Mutating a minibinder against a Bacteroidales GAF domain

A tyrosine on one of the target's strands sits at the edge of the binding site, which continues across two helices and nearby loops. The target is a GAF domain-containing protein from Bacteroidales, and the binder is a helical miniprotein of 92 residues. All structures and binding outcomes here come from prediction, and none from measurement.

Target sequence: MESKSQKYNCMLKQAVALMEGENNLVSVLSNISALLHDSFPENFWWAGFYFVKNDELILGPFQGPVACTHIKIGRGVCGTAWKEKRTILVADVEQFPGHIACSTLSRSEIVVPVYVADKVWGVIDIDSTQRSAFDGKDQAGLESLAVVLSEKIKSIPNF

Starting binder: GATAAERKALASPEAYRAALGSKKLIIDYVREIVKAYDLKGMTDKRAKKIALKFYEMMRPRRDRISEASVEALLRVLFVYSGVDDFDAALRR

A model of the two together, with the target as the first chain:
């Protein structure tokens, strides 16, 4: 059985391979969402993306139950990560001021912004049905994915 | 090459936070990591790109750099260098 750190290493290697040669961003994000879920099926109950469009975060590709389609800046964990331009790690979503309950089963959440050209392009959003499911190793792994994804997005002509 | 103590001091939140002071500092910092960990699969062009991307991402929250932040940087550098066993590479 691999350590969490080694699972993230394997996940990142697979993500790089999945992105290589693919220029359809929806396809890239769809496959990365599946990879996130498949790498951590117990804790990554919902795994996916929101991206900035028209001054909102808009739901992108994901794995998991139906979700909110639009999130305002500063609202919920995703909107806070966008506004504050940092990873937000929430041990208990019921204690997070301004939490948006898109699903009543979510108990903990980690949201990592993805930057392109010095702006937040979007976020990686991971929800678990377990409280305190995410820690510093998840932050490290998902931030490494955000960098690799940012480079891929930048390389795609006219996304 | 670099000792384990030298690598640990280099791969620390304190060193990383200091390196985020400018684009030049973060590029030099990543180059030092590449040398200290003997990342033979890493080109200087790629190291510079990675350094600048982490600068873009982490500079707004430089005061919040943590062990997780350092680990994220090392993971990207190790993966692009062809390192298969992250934990083993850290302990070299």
């Amino acid at each position: 059985m691999e350590s969490k750190s080694q699972k993230y290493n394997c996940m990142l290697k697979q993500a790089v391979a999945l992105m290589e040669g693919e220029n359809n961003l929806v396809s890239v994000l769809s496959n990365i969402s599946a990879l996130l879920h498949d790498s951590f099926p117990e804790n990554f109950w919902w795994a996916g993306f929101y991206f900035v469009k028209n001054d909102e975060l808009i739901l992108g590709p994901f794995q998991g139950p139906v979700a909110c389609t639009h999130i305002k800046i500063g609202r919920g964990v995703c909107g806070t990560a966008w506004k504050e331009k940092r990873t937000i790690l929430v041990a208990d979503v019921e204690q997070f001021p301004g939490h948006i309950a898109c699903s009543t089963l979510s108990r903990s959440e980690i949201v990592v912004p993805v930057y392109v050209a010095d702006k937040v392009w979007g976020v990686i959003d991971i929800d678990s049905t377990q409280r305190s499911a995410f820690d510093g190793k998840d932050q490290a792994g998902l931030e490494s994915l955000a960098v690799v994804l940012s480079e891929k997005i930048k390389s795609i002509p006219n996304f | 090459g670099a000792t384990a103590a030298e690598r640990k001091a280099l791969a620390s939140p304190e060193a990383y936070r200091a390196a985020l002071g400018s684009k030049k500092l973060i590029i030099d910092y990543v180059r030092e990591i590449v040398k200290a960990y003997d990342l033979k699969g890493m080109t200087d062009k790629r190291a510079k790109k990675i350094a600048l991307k982490f600068y873009e991402m982490m500079r707004p929250r430089r005061d919040r750099i943590s062990e997780a932040s350092v680990e994220a940087l090392l993971r990207v550098l190790f993966v692009y260098s062809g390192v298969d066993d992250f934990d083993a590479a850290l302990r070299r």

Each design mutates the best design so far, initially the starting binder, and is compared with it.

1. Is any binding benefit predicted from E56N/Y80A/D84L? None; the set is a large predicted liability and is dropped. Originally, binder E56 lies against target A117 and D118, binder Y80 covers target V16 and V148, and binder D84 forms a salt bridge with target K13. Alanine offers less surface and leucine no charge, but the new complex is too uncertain to show what went missing.

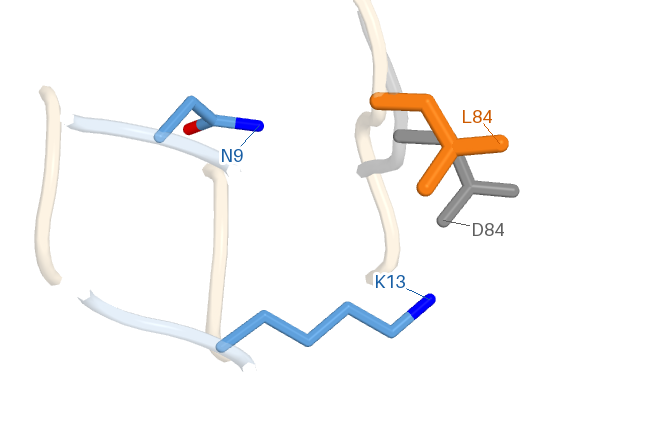
D84L near target N9 and K13, with the old side chain gray, the new one orange and target residues blue. Only one of the repeated predictions is pictured each time, with dashes for its possible hydrogen bonds; the description keeps to bonds found in a majority of the models.

2. Is M57L/R64F expected to keep, gain or lose binding? It is likely to gain, and both mutations carry forward. In helix 4, L57 retains methionine's contact with target Y115 and trades target E143 for the nonpolar V147. Loop residue F64 rests on target R86 as arginine did, without the repulsion between positive charges. Either change could be responsible.

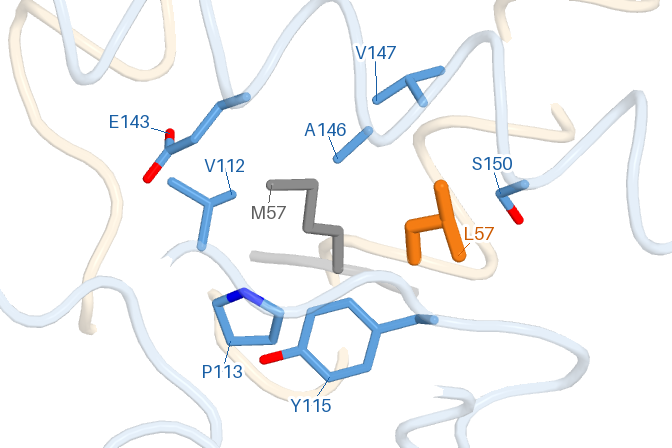
M57L with target Y115, E143 and V147.

3. Does K53A/R61S/Y80L enhance predicted binding? No, it is essentially unaltered, and the mutations are set aside. A53 gives up lysine's hydrogen bond to target S150 and salt bridge with E151, but also escapes the like charge of K154. S61 exchanges hydrogen bonds to target K85 and Y115 for contact with R86. L80 still meets target V16. Gains and losses may cancel.

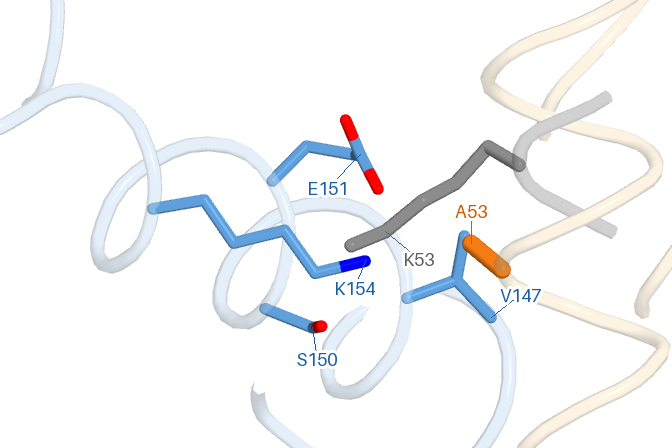
K53A with target S150, E151 and K154.

4. Is I33L/L57T/Y80L harmful or helpful to the modelled complex? Harmful, so it is discarded. Position 33 lies away from the interface. The smaller, polar T57 keeps target Y115 but loses V147, while L80 now only grazes target V16. Since Y80L also appeared in the neutral design 3, thinner packing at 57 is a plausible, unproven cause.

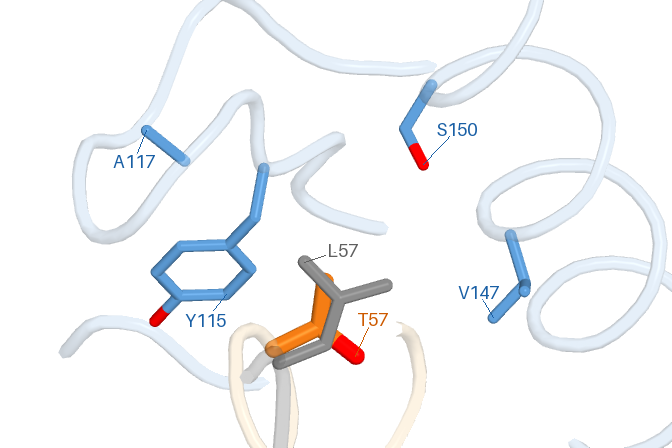
L57T with target Y115 and V147.

5. Is predicted binding diminished by R46E? No, it is about the same, and R46 stays. Neither side chain makes lasting contact with the target from this part of helix 4, which probably explains why reversing the charge matters so little.

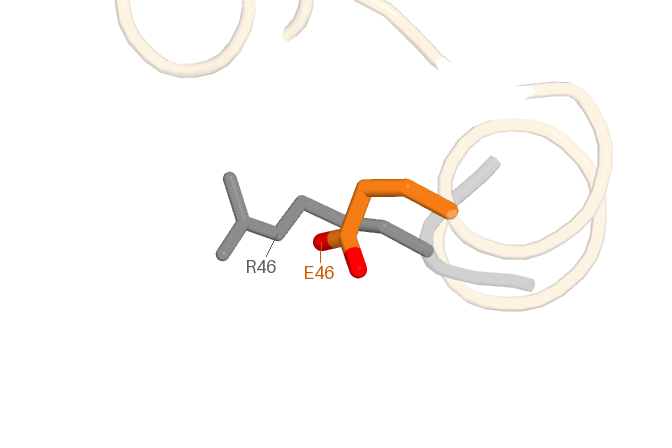
R46E, with no target residue close enough to be drawn.

6. Is the K53Y/A68V/V83E variant a stronger predicted binder? No, it is far weaker and is rejected. Y53 loses lysine's bonds to target S150 and E151 and finds no replacement. V68 adds target G136 to alanine's contacts with Q139 and A140, while position 83 stays peripheral. Design 3 tolerated losing the lysine, so added bulk at 53 or 68, or the new charge at 83, seems a likelier cause.

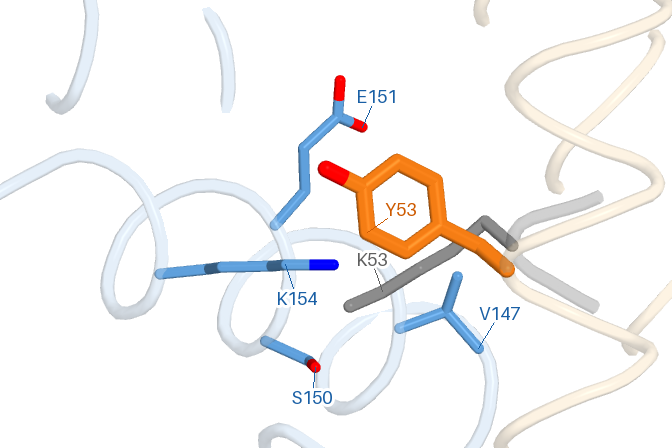
K53Y with target S150, E151 and K154.

7. Does K49H/A68Y/R75V bring any predicted benefit? None; it is a heavy liability and goes no further. H49 loses a faint contact with target E151. Y68 meets target G136 and K137 instead of Q139 and A140. V75 forfeits arginine's hydrogen bonds to target S5 and its contact with S144, only brushing N9 and L12. Both helix 5 mutations may disturb the fit.

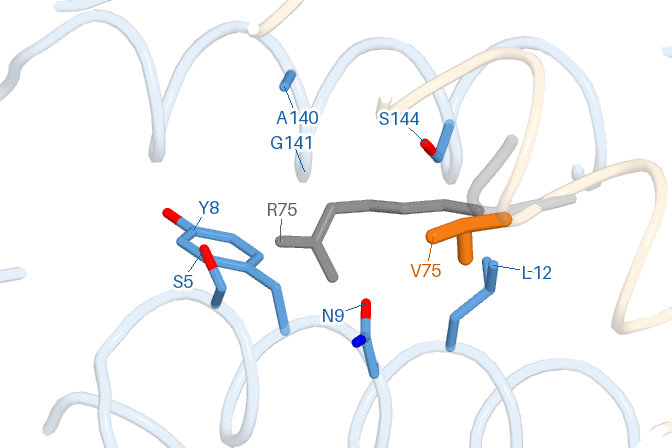
R75V with target S5, N9, L12 and S144.

8. Should K53A/R61S/V83I keep, gain or lose binding? A gain is predicted, and all three mutations are kept. A53 touches target E151, S61 meets target R86, and binder E56 gains hydrogen bonds to the backbone of target A117 and D118. Removing positive charges near target K154 and R86 may help. Design 3 differs only in having Y80L instead of V83I, yet I83 merely grazes target N9, so its contacts do not explain the difference.

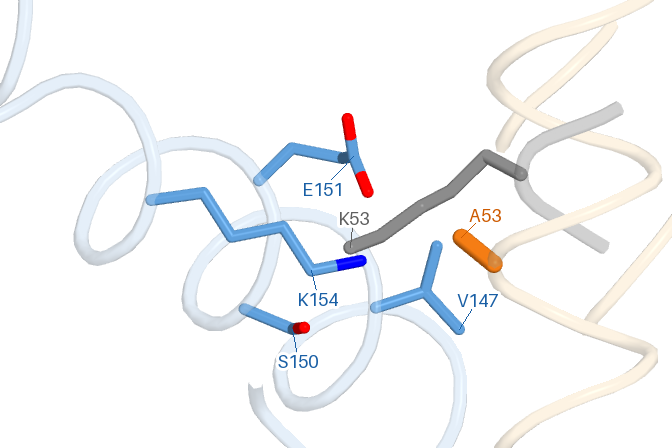
K53A with target V147, E151 and K154.

9. Does A89G enhance binding in the model? No, binding is effectively unaltered, and A89 remains. Neither residue holds a contact with the target from helix 6. Nearby binder D87 loses its hydrogen bonds to target S3, S5 and Q6, suggesting that those bonds are not essential in themselves.

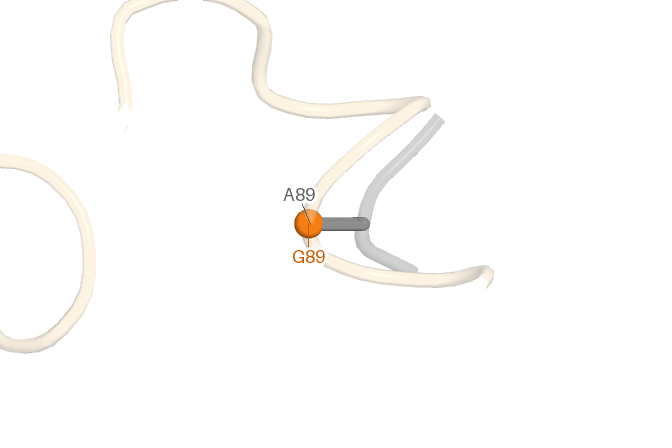
A89G, with no target residue near enough to be shown.

10. Is F86L/D87Y predicted to harm or help the complex? It does great harm and is abandoned. L86 loses phenylalanine's contacts with target Q6 and N9. Y87 leans on target S5 in place of aspartate's hydrogen bonds. A bulky ring may suit this polar start of the target helix poorly, though two mutations leave the cause open.

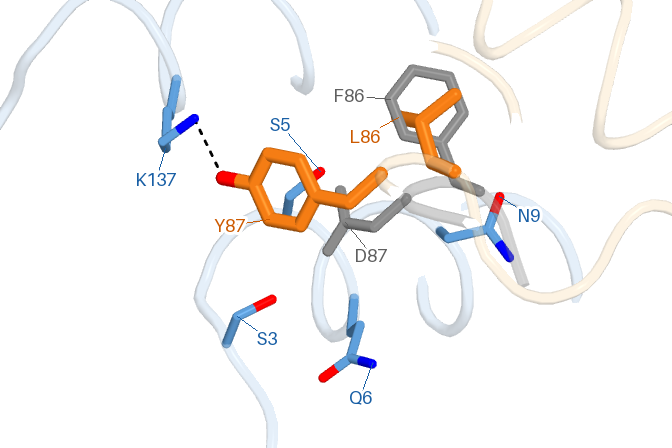
F86L/D87Y with target S3, S5, Q6 and N9.

11. Is predicted binding diminished by F86L alone? No, it holds about level, and F86 is retained. Leucine loses the backbone hydrogen bond to target Q6 but lies against N9 and K13, so the ring seems dispensable. This implicates D87Y in design 10, by itself or in combination with leucine.

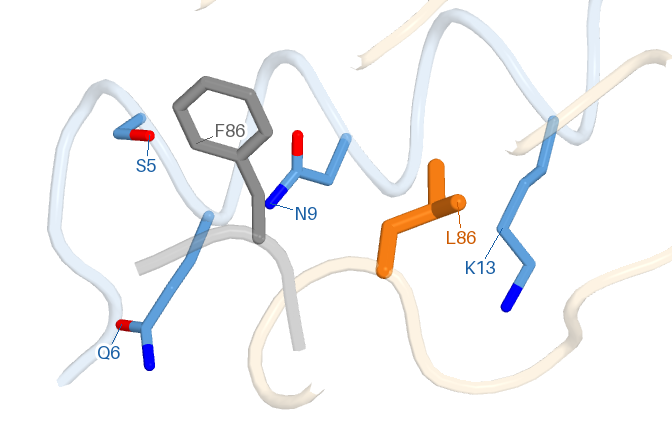
F86L with target Q6, N9 and K13.

12. Is V79T/D85Q/D87S a stronger predicted binder than the best design so far? No, it is much weaker and is dropped. T79 keeps valine's contacts with target L12 and K13 but brings a hydroxyl to the nonpolar leucine. Q85 loses a slight contact with target Q6, S87 loses aspartate's hydrogen bonds, and binder D84 releases target Q6 and N9. Removing two aspartates may unsettle this whole stretch.

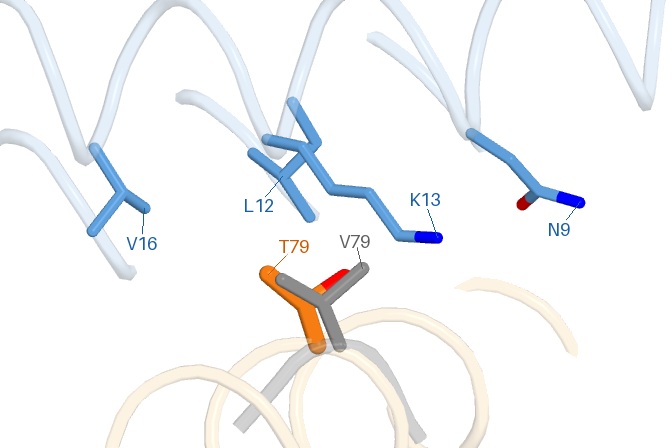
V79T with target L12 and K13.

13. Is there any predicted benefit from A53M/M58K/F64W? None; it is a liability and is not kept. M53 adds target V147 to its contact with E151, K58 turns methionine's packing on target E143 into a salt bridge, and W64 still meets target R86. These contacts look favorable and do not explain the loss, although binder E56 does slip off target Y115 and D118.

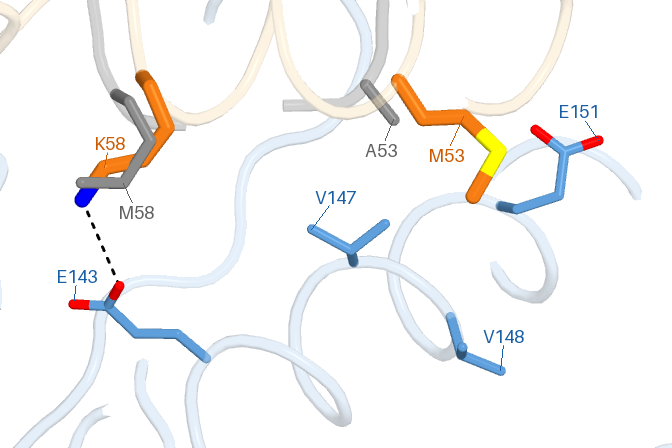
A53M/M58K with target E143, V147 and E151.

14. Is A72P/Y80W/D85E likely to keep, gain or lose binding? A large loss is predicted, so it is discarded. P72 retains alanine's contacts with target A140, E143 and S144, W80 adds target V148 to V16, and E85 grazes target N9 instead of Q6. Contacts alone do not account for this. Proline lacks the backbone hydrogen that a helix needs and may strain helix 5.

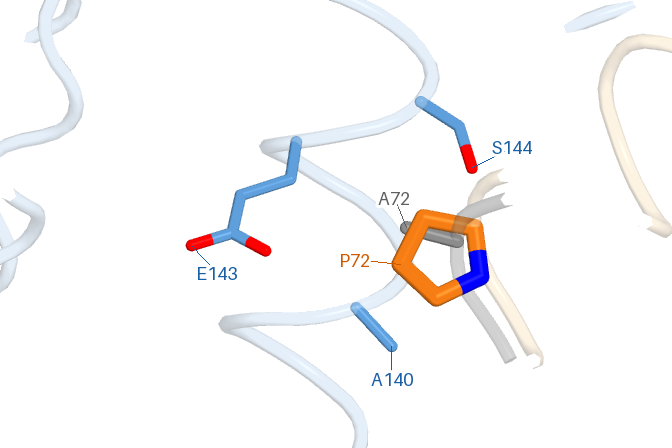
A72P with target A140, E143 and S144.

15. Does M58H enhance predicted binding? Yes, and it carries forward. Histidine lies against target E143 as methionine did and adds a hydrogen bond to it, with no other contact changing. A ring that both packs and donates a hydrogen bond seems well suited to this glutamate. Lysine also paired with it in design 13, but two other mutations obscured its effect.

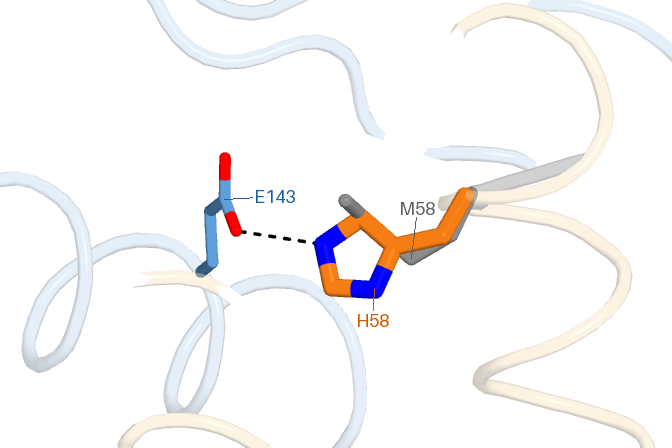
M58H with target E143.

16. Is R75H harmful or helpful to the predicted complex? Neither; it is roughly neutral, and R75 stays. Histidine swaps arginine's hydrogen bonds to target S5 for bonds to N9, while still touching Y8 and S144. The position appears to accept either of these sizable polar side chains, which make bonds that valine in design 7 could not.

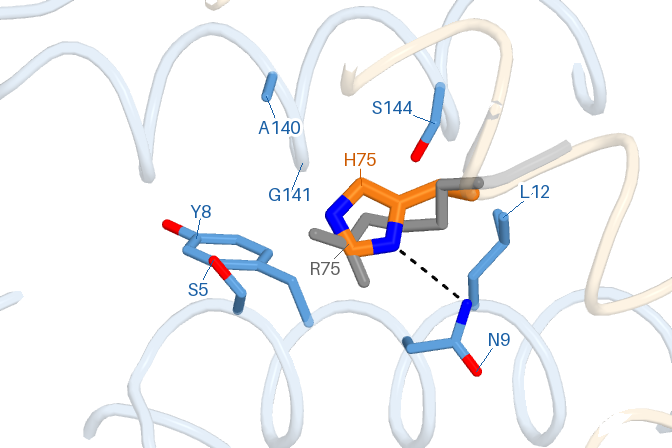
R75H with target S5, Y8, N9 and S144.

The best design overall is design 15, carrying K53A/M57L/M58H/R61S/R64F/V83I. It is predicted to bind far better than the starting binder, with a confidently modelled interface.

Final binder: GATAAERKALASPEAYRAALGSKKLIIDYVREIVKAYDLKGMTDKRAKKIALAFYELHRPSRDFISEASVEALLRVLFVYSGIDDFDAALRR

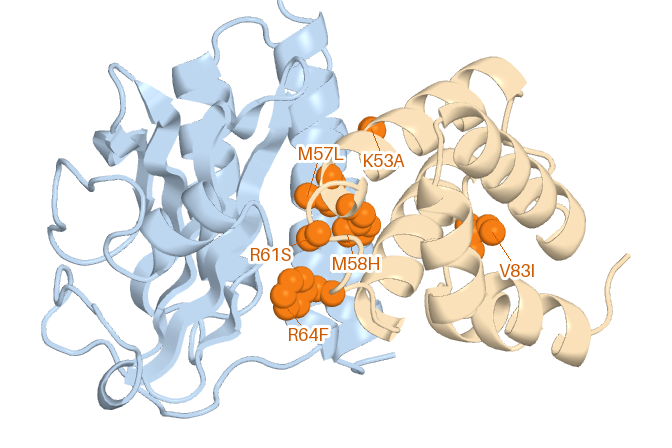
The whole final complex, with the target pale blue, the binder pale orange and side chains that differ from the start as orange spheres.

Along helix 4 and its following loop, the predictions favor nonpolar F54 and L57 against target V147, with L57 also meeting Y115, and histidine at 58 for target E143. Binder E56 pairs with target K154. Uncharged residues at 53, 61 and 64 appear in the improved designs, though they were never tested singly.

Along helix 5, the predictions favor small alanines at 68 and 72, a sizable hydrogen-bonding residue at 75, and nonpolar surface at 76, 79 and 80 against target V148, L12 and V16. Binder E71 and D84 pair with target K137 and K13. Position 86 accepts phenylalanine or leucine, while 87 is best left as aspartate.

The clearest thing to avoid is tyrosine at 87. Larger residues at 53 or 68, proline at 72, valine at 75 and threonine at 57 or 79 also warrant caution, although each accompanied a predicted loss only alongside other mutations.